The target is a core-binding (CB) domain-containing protein from Lachnospiraceae.

Target sequence: MDDLLITDSSVKKLTVNTLFERYMATKNIKERTKKNYIRMWDYRIRNTLGNIRVVDFKTSHVRTFFSALSDEGLAHSTIKGLYGLLNPSFELAVEDGIIRKNPVTGTLGDYGAPAKEKEALILEQ

Starting minibinder sequence: MKLKLPKNYKESPDFMDIVFEILDLADEQGDIDVPDLEDVKSRKEFDEYMKSLDKWLEKNGDKYYKKLKKQ

Computed backbone of the complex, before any changes:
């Protein structure tokens, strides 16, 4: 009945970076905090996941991304913070009817948890 | 610019917002020596900053979060 699929060619070209910028425009937070989030995004997402079109974006992109960051040994606050930017950005895309389902939700898993046990096992080797 | 302060901030969608408020509070009380993030010049420096922040939060985060909630 209702067609929730995208029919506008400009919406089909919308990138993850542009979606993030729209999300940041809606947040009511201190300017210093916005700058910090933009820096987090610039270091890890803008030139990687950020260039993918929203309509082409898959859960596997996120799972691969977080797995790679975890393998690099990034702080869990960084991974949790990046999830906290990606997930609500894509929720905005769902709310606006650009995509039917948020591909990011649920991908954080253990990556955002404290890594005490994982670090201890690695250090013992 | 007023954050909601849930019981468990570590699982909050506003986690990093709250972390930055915790840091501001600790700095005001003279209890923190964490570099200003604006002085970070590279991805490597950023990664090291965030690791130091994780360690600091593990030891101090709950203490300052309780203080933040009382304000």
């Amino acid at each position: 009945m209702d067609d929730l699929l995208i029919t506008d060619s400009s919406v089909k070209k919308l990138t993850v970076n542009t979606l993030f910028e729209r999300y940041m425009a809606t947040k009511n937070i201190k300017e210093r905090t916005k700058k910090n989030y933009i820096r987090m995004w610039d270091y890890r997402i803008r030139n990687t996941l950020g260039n993918i079109r929203v309509v082409d974006f898959k859960t596997s992109h996120v799972r691969t991304f977080f797995s790679a960051l975890s393998d690099e040994g990034l702080a869990h606050s960084t991974i949790k913070g990046l999830y906290g930017l990606l997930n609500p950005s894509f929720e905005l895309a769902v709310e606006d009817g650009i995509i039917r389902k948020n591909p990011v939700t649920g991908t954080l898993g253990d990556y955002g948890a404290p890594a005490k046990e994982k670090e201890a096992l690695i250090l013992e080797q | 610019m007023k954050l909601k302060l849930p019981k468990n901030y570590k699982e909050s969608p506003d986690f990093m917002d709250i972390v930055f408020e915790i840091l501001d509070l600790a700095d005001e009380q003279g209890d923190i020596d964490v570099p200003d993030l604006e002085d970070v010049k590279s991805r490597k420096e950023f990664d090291e900053y965030m690791k130091s922040l994780d360690k600091w939060l593990e030891k101090n985060g709950d203490k300052y979060y309780k203080k933040l909630k009382k304000q």

All structures and binding outcomes described here come from computation, and none has been measured.

Design 1 combines F15Y and M50F, and is expected to hurt binding. The binder shifts, and its residue 15 keeps target K80 but leaves S77. F50 retains the methionine's contacts with target S77 and T78, adding M40 and a backbone hydrogen bond to S77. The larger side chains may fit awkwardly together, but their effects cannot be separated. The starting sequence remains the baseline, which changes only when a design improves on it.

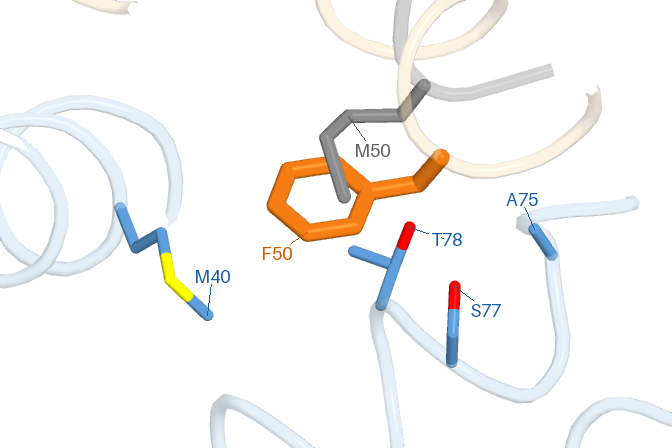
M50F beside target M40, S77 and T78, with the old side chain gray, the new one orange and target residues blue. Throughout, dashed lines are the polar contacts of just the one model drawn; the text goes by what most predictions agree on, which may be fewer bonds.

Design 2, D54K, is expected to hurt badly. The aspartate, on the binder's second helix, lies against target A75, H76 and S77, hydrogen bonding to the backbone there and to the serine hydroxyl. With lysine, the binder cannot be placed reliably, plausibly because a long, positive side chain cannot accept those bonds.

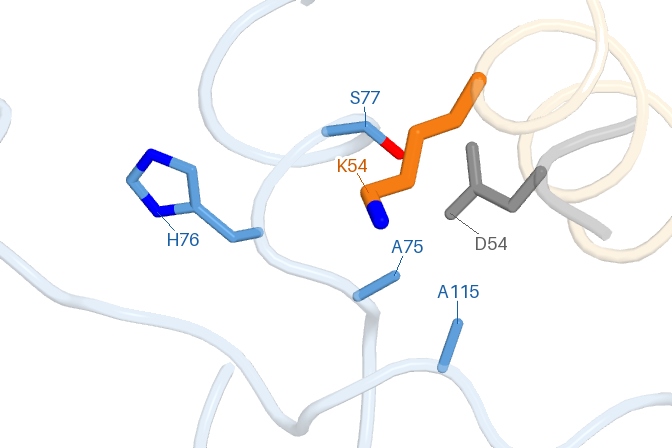
D54K with target A75, H76 and S77.

Together, D17E and E21Q in the binder's first helix are expected to hurt (design 3). E17 keeps the salt bridge to target K27 but loses the aspartate's side-chain hydrogen bond and packing with Y37. Neutral Q21 gives up a salt bridge to target K30. Either loss could be responsible.

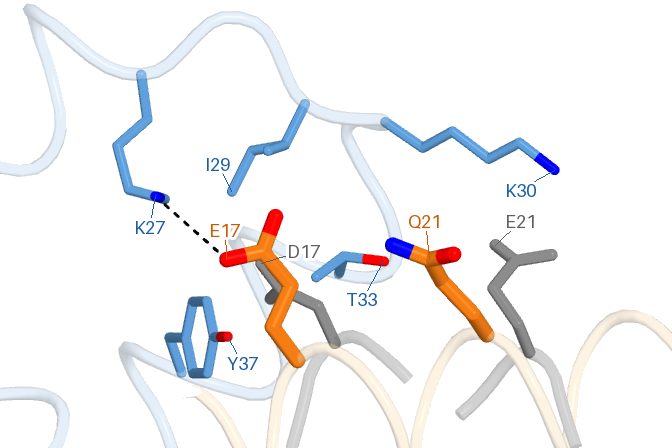
D17E and E21Q near target K27, K30 and Y37.

Design 4 carries D54E, which is expected to hurt. Glutamate preserves the charge and the bonds to target S77, but the hydrogen bond to the H76 backbone disappears. One extra methylene probably carries the carboxylate past its best position.

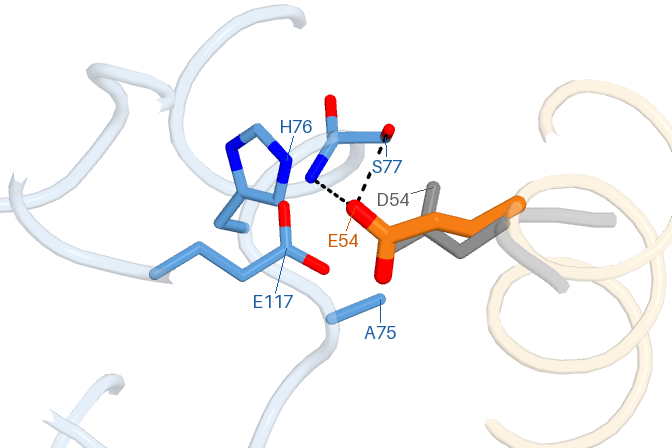
D54E with target A75, H76 and S77.

D17M, in design 5, is also expected to hurt. Methionine still rests against target Y37 and keeps the backbone hydrogen bond, but its side chain neither bonds to that tyrosine nor pairs with target K27. Taken with design 3, this suggests that aspartate's length and charge both matter.

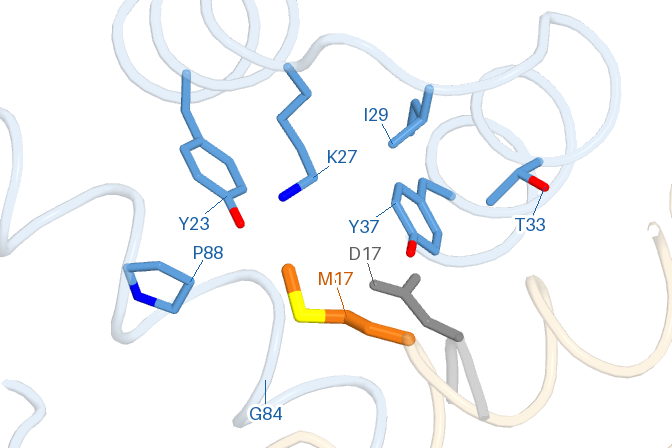
D17M near target K27 and Y37.

Design 6 introduces F20S, R43E and F46L, a set expected to hurt. The binder's F20 ring covers target T33, N36 and Y37, a surface that serine only grazes. Binder E43 turns a repulsion with target R44 into a salt bridge, and L46 keeps contact with target M40 and Y43. The binder moves, and its E21 loses target K30. Removing aromatic bulk may outweigh the better charge pairing.

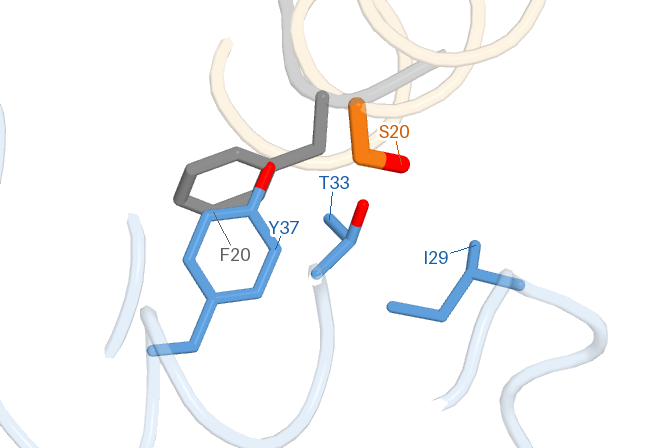
F20S near target I29, T33 and Y37, with the old binder overlaid on the new pose.

The pairing of M50H and E58Y in design 7 is expected to hurt. Histidine touches target T78 but, unlike methionine, not S77, and binder D54 also loses its packing against that serine. Position 58 makes no lasting contact in either form, so the likelier cause is a rigid, polar ring replacing the flexible methionine.

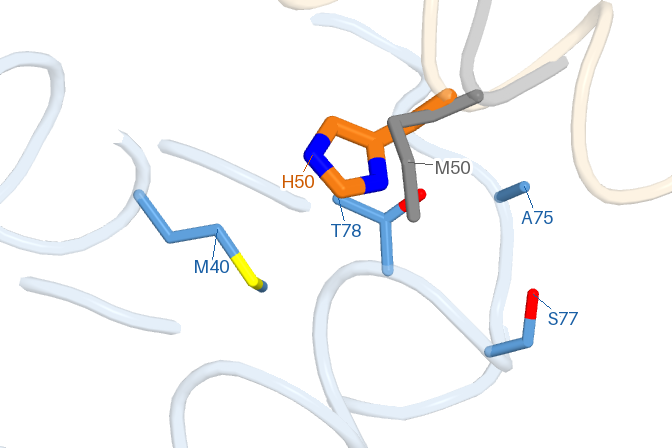
M50H beside target S77 and T78.

Design 8 has the single mutation F15L and is expected to hurt severely. In the baseline, the phenylalanine lies against target S77 and K80, whereas the leucine variant yields no reliable binding arrangement. The site appears to need a broad aromatic face, which can shelter a lysine's aliphatic stem.

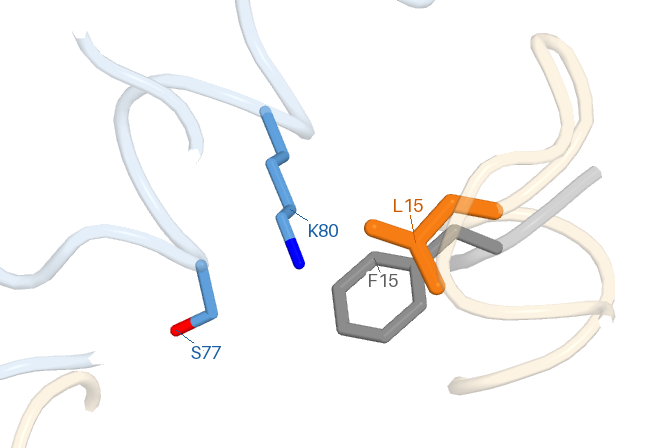
F15L with target S77 and K80.

M16S, E38D and D54N make up design 9, which is expected to hurt. Binder S16 stays by target Y37 but loses G81, while D38, in the loop between the helices, gains a salt bridge to target K35. N54 hydrogen bonds to target S77 and T78, without the aspartate's hold on the H76 and S77 backbone. That loss echoes design 4, though the other mutations and a shifted pose could contribute.

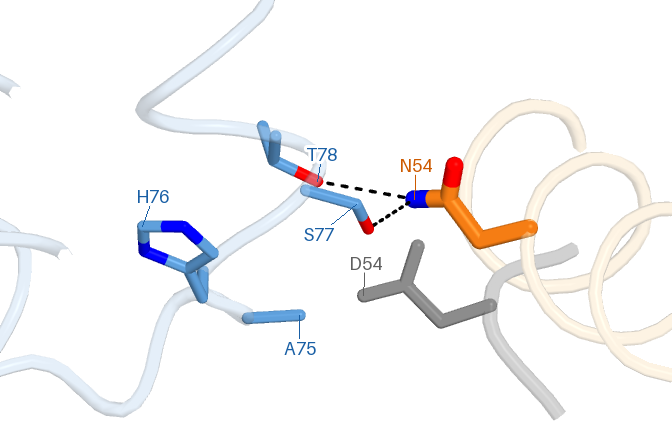
D54N with target A75, H76, S77 and T78.

Design 10, D27E, is expected to help. The aspartate, late in the binder's first helix, has no stable partner, whereas glutamate forms a salt bridge with target R32, probably through its longer reach. Binder E38 also gains a backbone hydrogen bond to target R39. This design becomes the baseline.

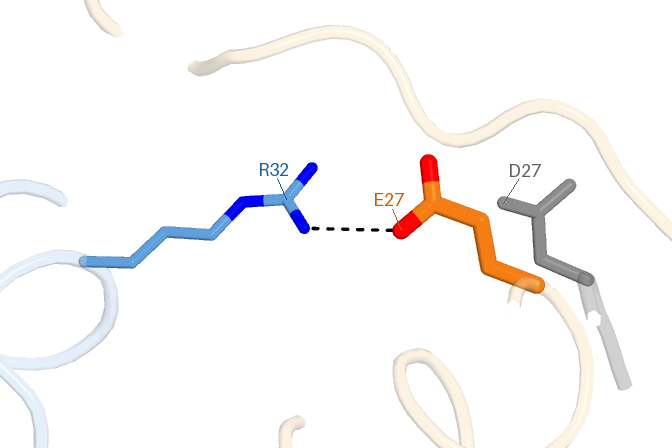
D27E beside target R32.

Adding F15Y and F20Y in design 11 is expected to help. Binder Y15 keeps the ring's contacts with target S77 and K80 and adds a hydrogen bond to S77, while Y20 still covers T33, N36 and Y37. The pose changes, costing the binder's loop its links to target R32 and K35. Since F15Y also appeared in design 1, any benefit from it may depend on context, and neither tyrosine can be credited alone. Both join the baseline.

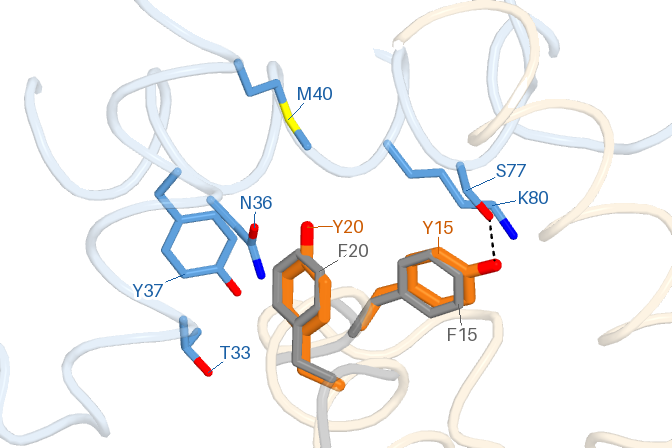
F20Y and F15Y with target T33, N36, Y37, S77 and K80.

L57E is expected to hurt in design 12. The binder's leucine only brushes target S77, and glutamate finds no regular partner. Binder Y15 and M50 lose their hydrogen bond and packing, respectively, with S77, so the leucine may support its neighbours in a way that a charged residue cannot.

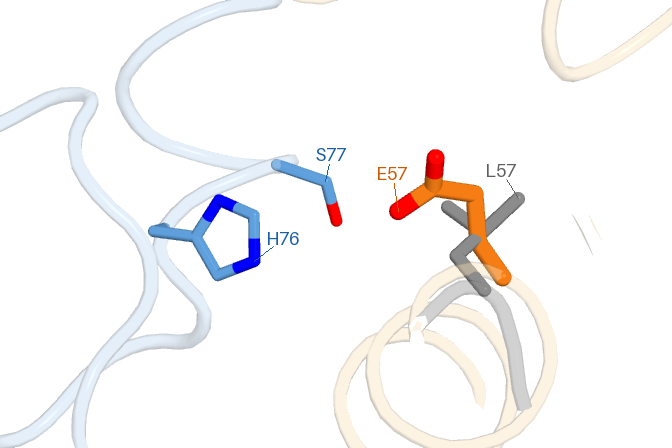
L57E near target H76 and S77.

Design 13 applies the reversion E27D, which is expected to hurt greatly. Here aspartate does form the salt bridge to target R32, in a shifted pose where binder V34 and D36 also engage that arginine. The contacts do not explain so large a drop, but the result agrees with design 10 in favoring glutamate.

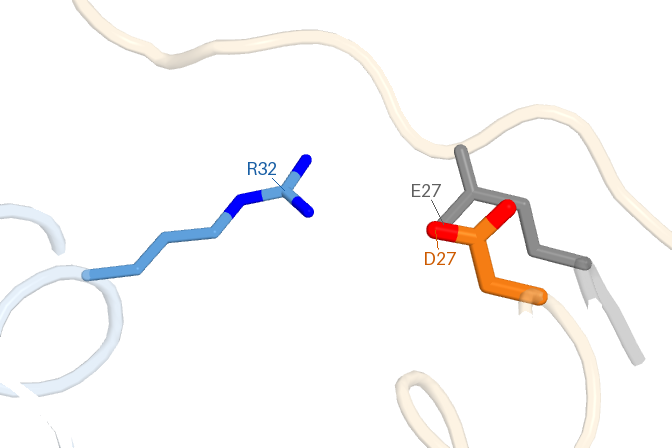
E27D beside target R32.

In design 14, D47E and K55E are expected to hurt substantially. Binder E47 keeps the salt bridge to target R44, moves clear of target E72's like charge and gains contact with Y43. Position 55 has no persistent partner before or after. Elsewhere, binder Y15 loses its hydrogen bond to target S77, M16 leaves that serine and K51 leaves A75. Loosening this patch may matter, though the responsible mutation is unresolved.

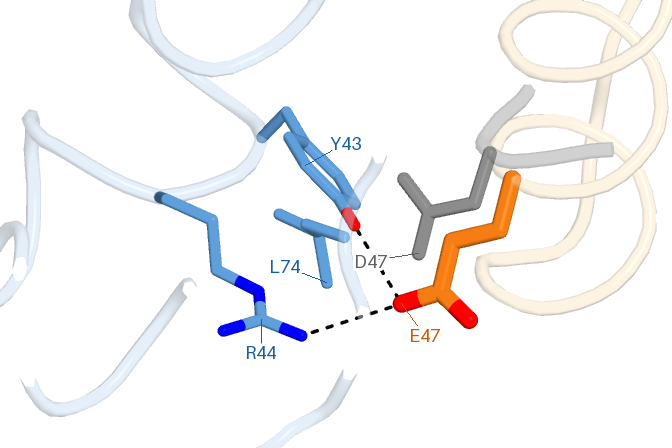
D47E near target Y43, R44 and L74.

V34P, V40I and R43L are together expected to help (design 15). Both valines, in the binder's loop, make only marginal contact. Afterwards, the P34 backbone hydrogen bonds to target R32, and the I40 backbone to target R39 and Y43. Binder L43 keeps the arginine's packing with target Y43 and R44, removes its repulsion with R44 and reaches L74. The binder repositions, and its Y15 leaves target S77. A better-seated loop and a nonpolar residue 43 are both plausible contributors, and all three mutations enter the baseline.

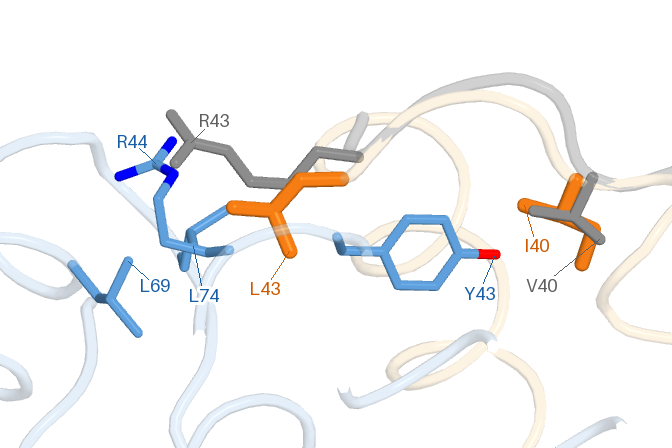
R43L and V40I near target Y43, R44 and L74, with the old binder overlaid on the new pose.

Design 16 combines K41M and F46D, and is expected to hurt heavily. Binder position 41 stays peripheral. D46 gains a salt bridge to target R39 and still touches Y43, but abandons the phenylalanine's contacts with M40 and T78. The binder's loop also loses bonds to target R32 and N36. Placing a charge on this largely nonpolar patch is the likelier cause.

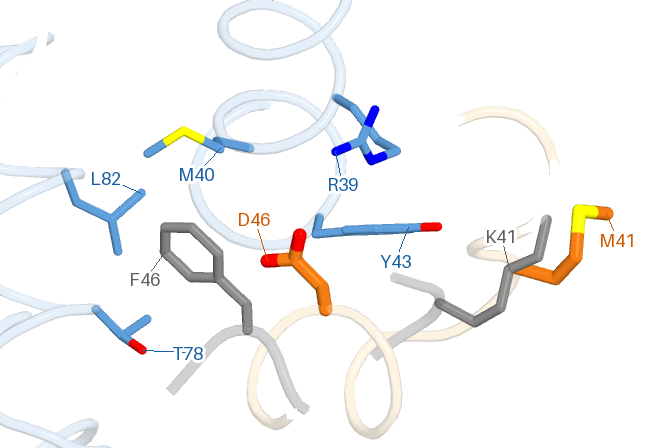
F46D and K41M near target R39, M40, Y43 and T78.

The best overall is design 15, which carries F15Y, F20Y, D27E, V34P, V40I and R43L. It is predicted to bind far better than the starting sequence, with a confidently modelled interface.

Final sequence: MKLKLPKNYKESPDYMDIVYEILDLAEEQGDIDPPDLEDIKSLKEFDEYMKSLDKWLEKNGDKYYKKLKKQ

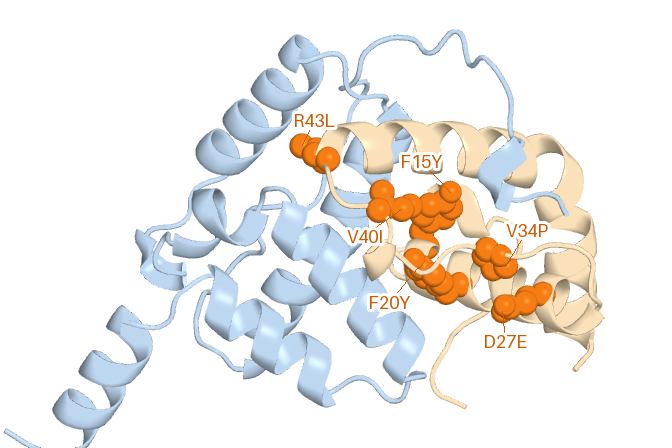
The final complex, with the target pale blue, the binder pale orange and side chains that differ from the start as orange spheres.

Against this target, the predictions favor aromatic residues at binder position 15, against target K80, at 20, over T33, N36 and Y37, and at 46, against M40, Y43 and T78. They favor methionine at 50 and leucine at 57, and support leucine at 43 as part of a combined change with P34 and I40, whose backbones bond to the target. Acidic residues need the appropriate length: aspartate at binder 17 for target K27 and Y37, glutamate at 27 for R32, and aspartate at 54 beside S77. In the final model, binder I32, P35, Y49, L53 and W56 also gather around target I122 and L123, although no mutation tests them.

The predictions argue against shrinking the aromatic side chains, replacing D17 or D54, shortening E27, and putting an acid at binder position 46 or 57. A new salt bridge does not appear to compensate for lost nonpolar packing.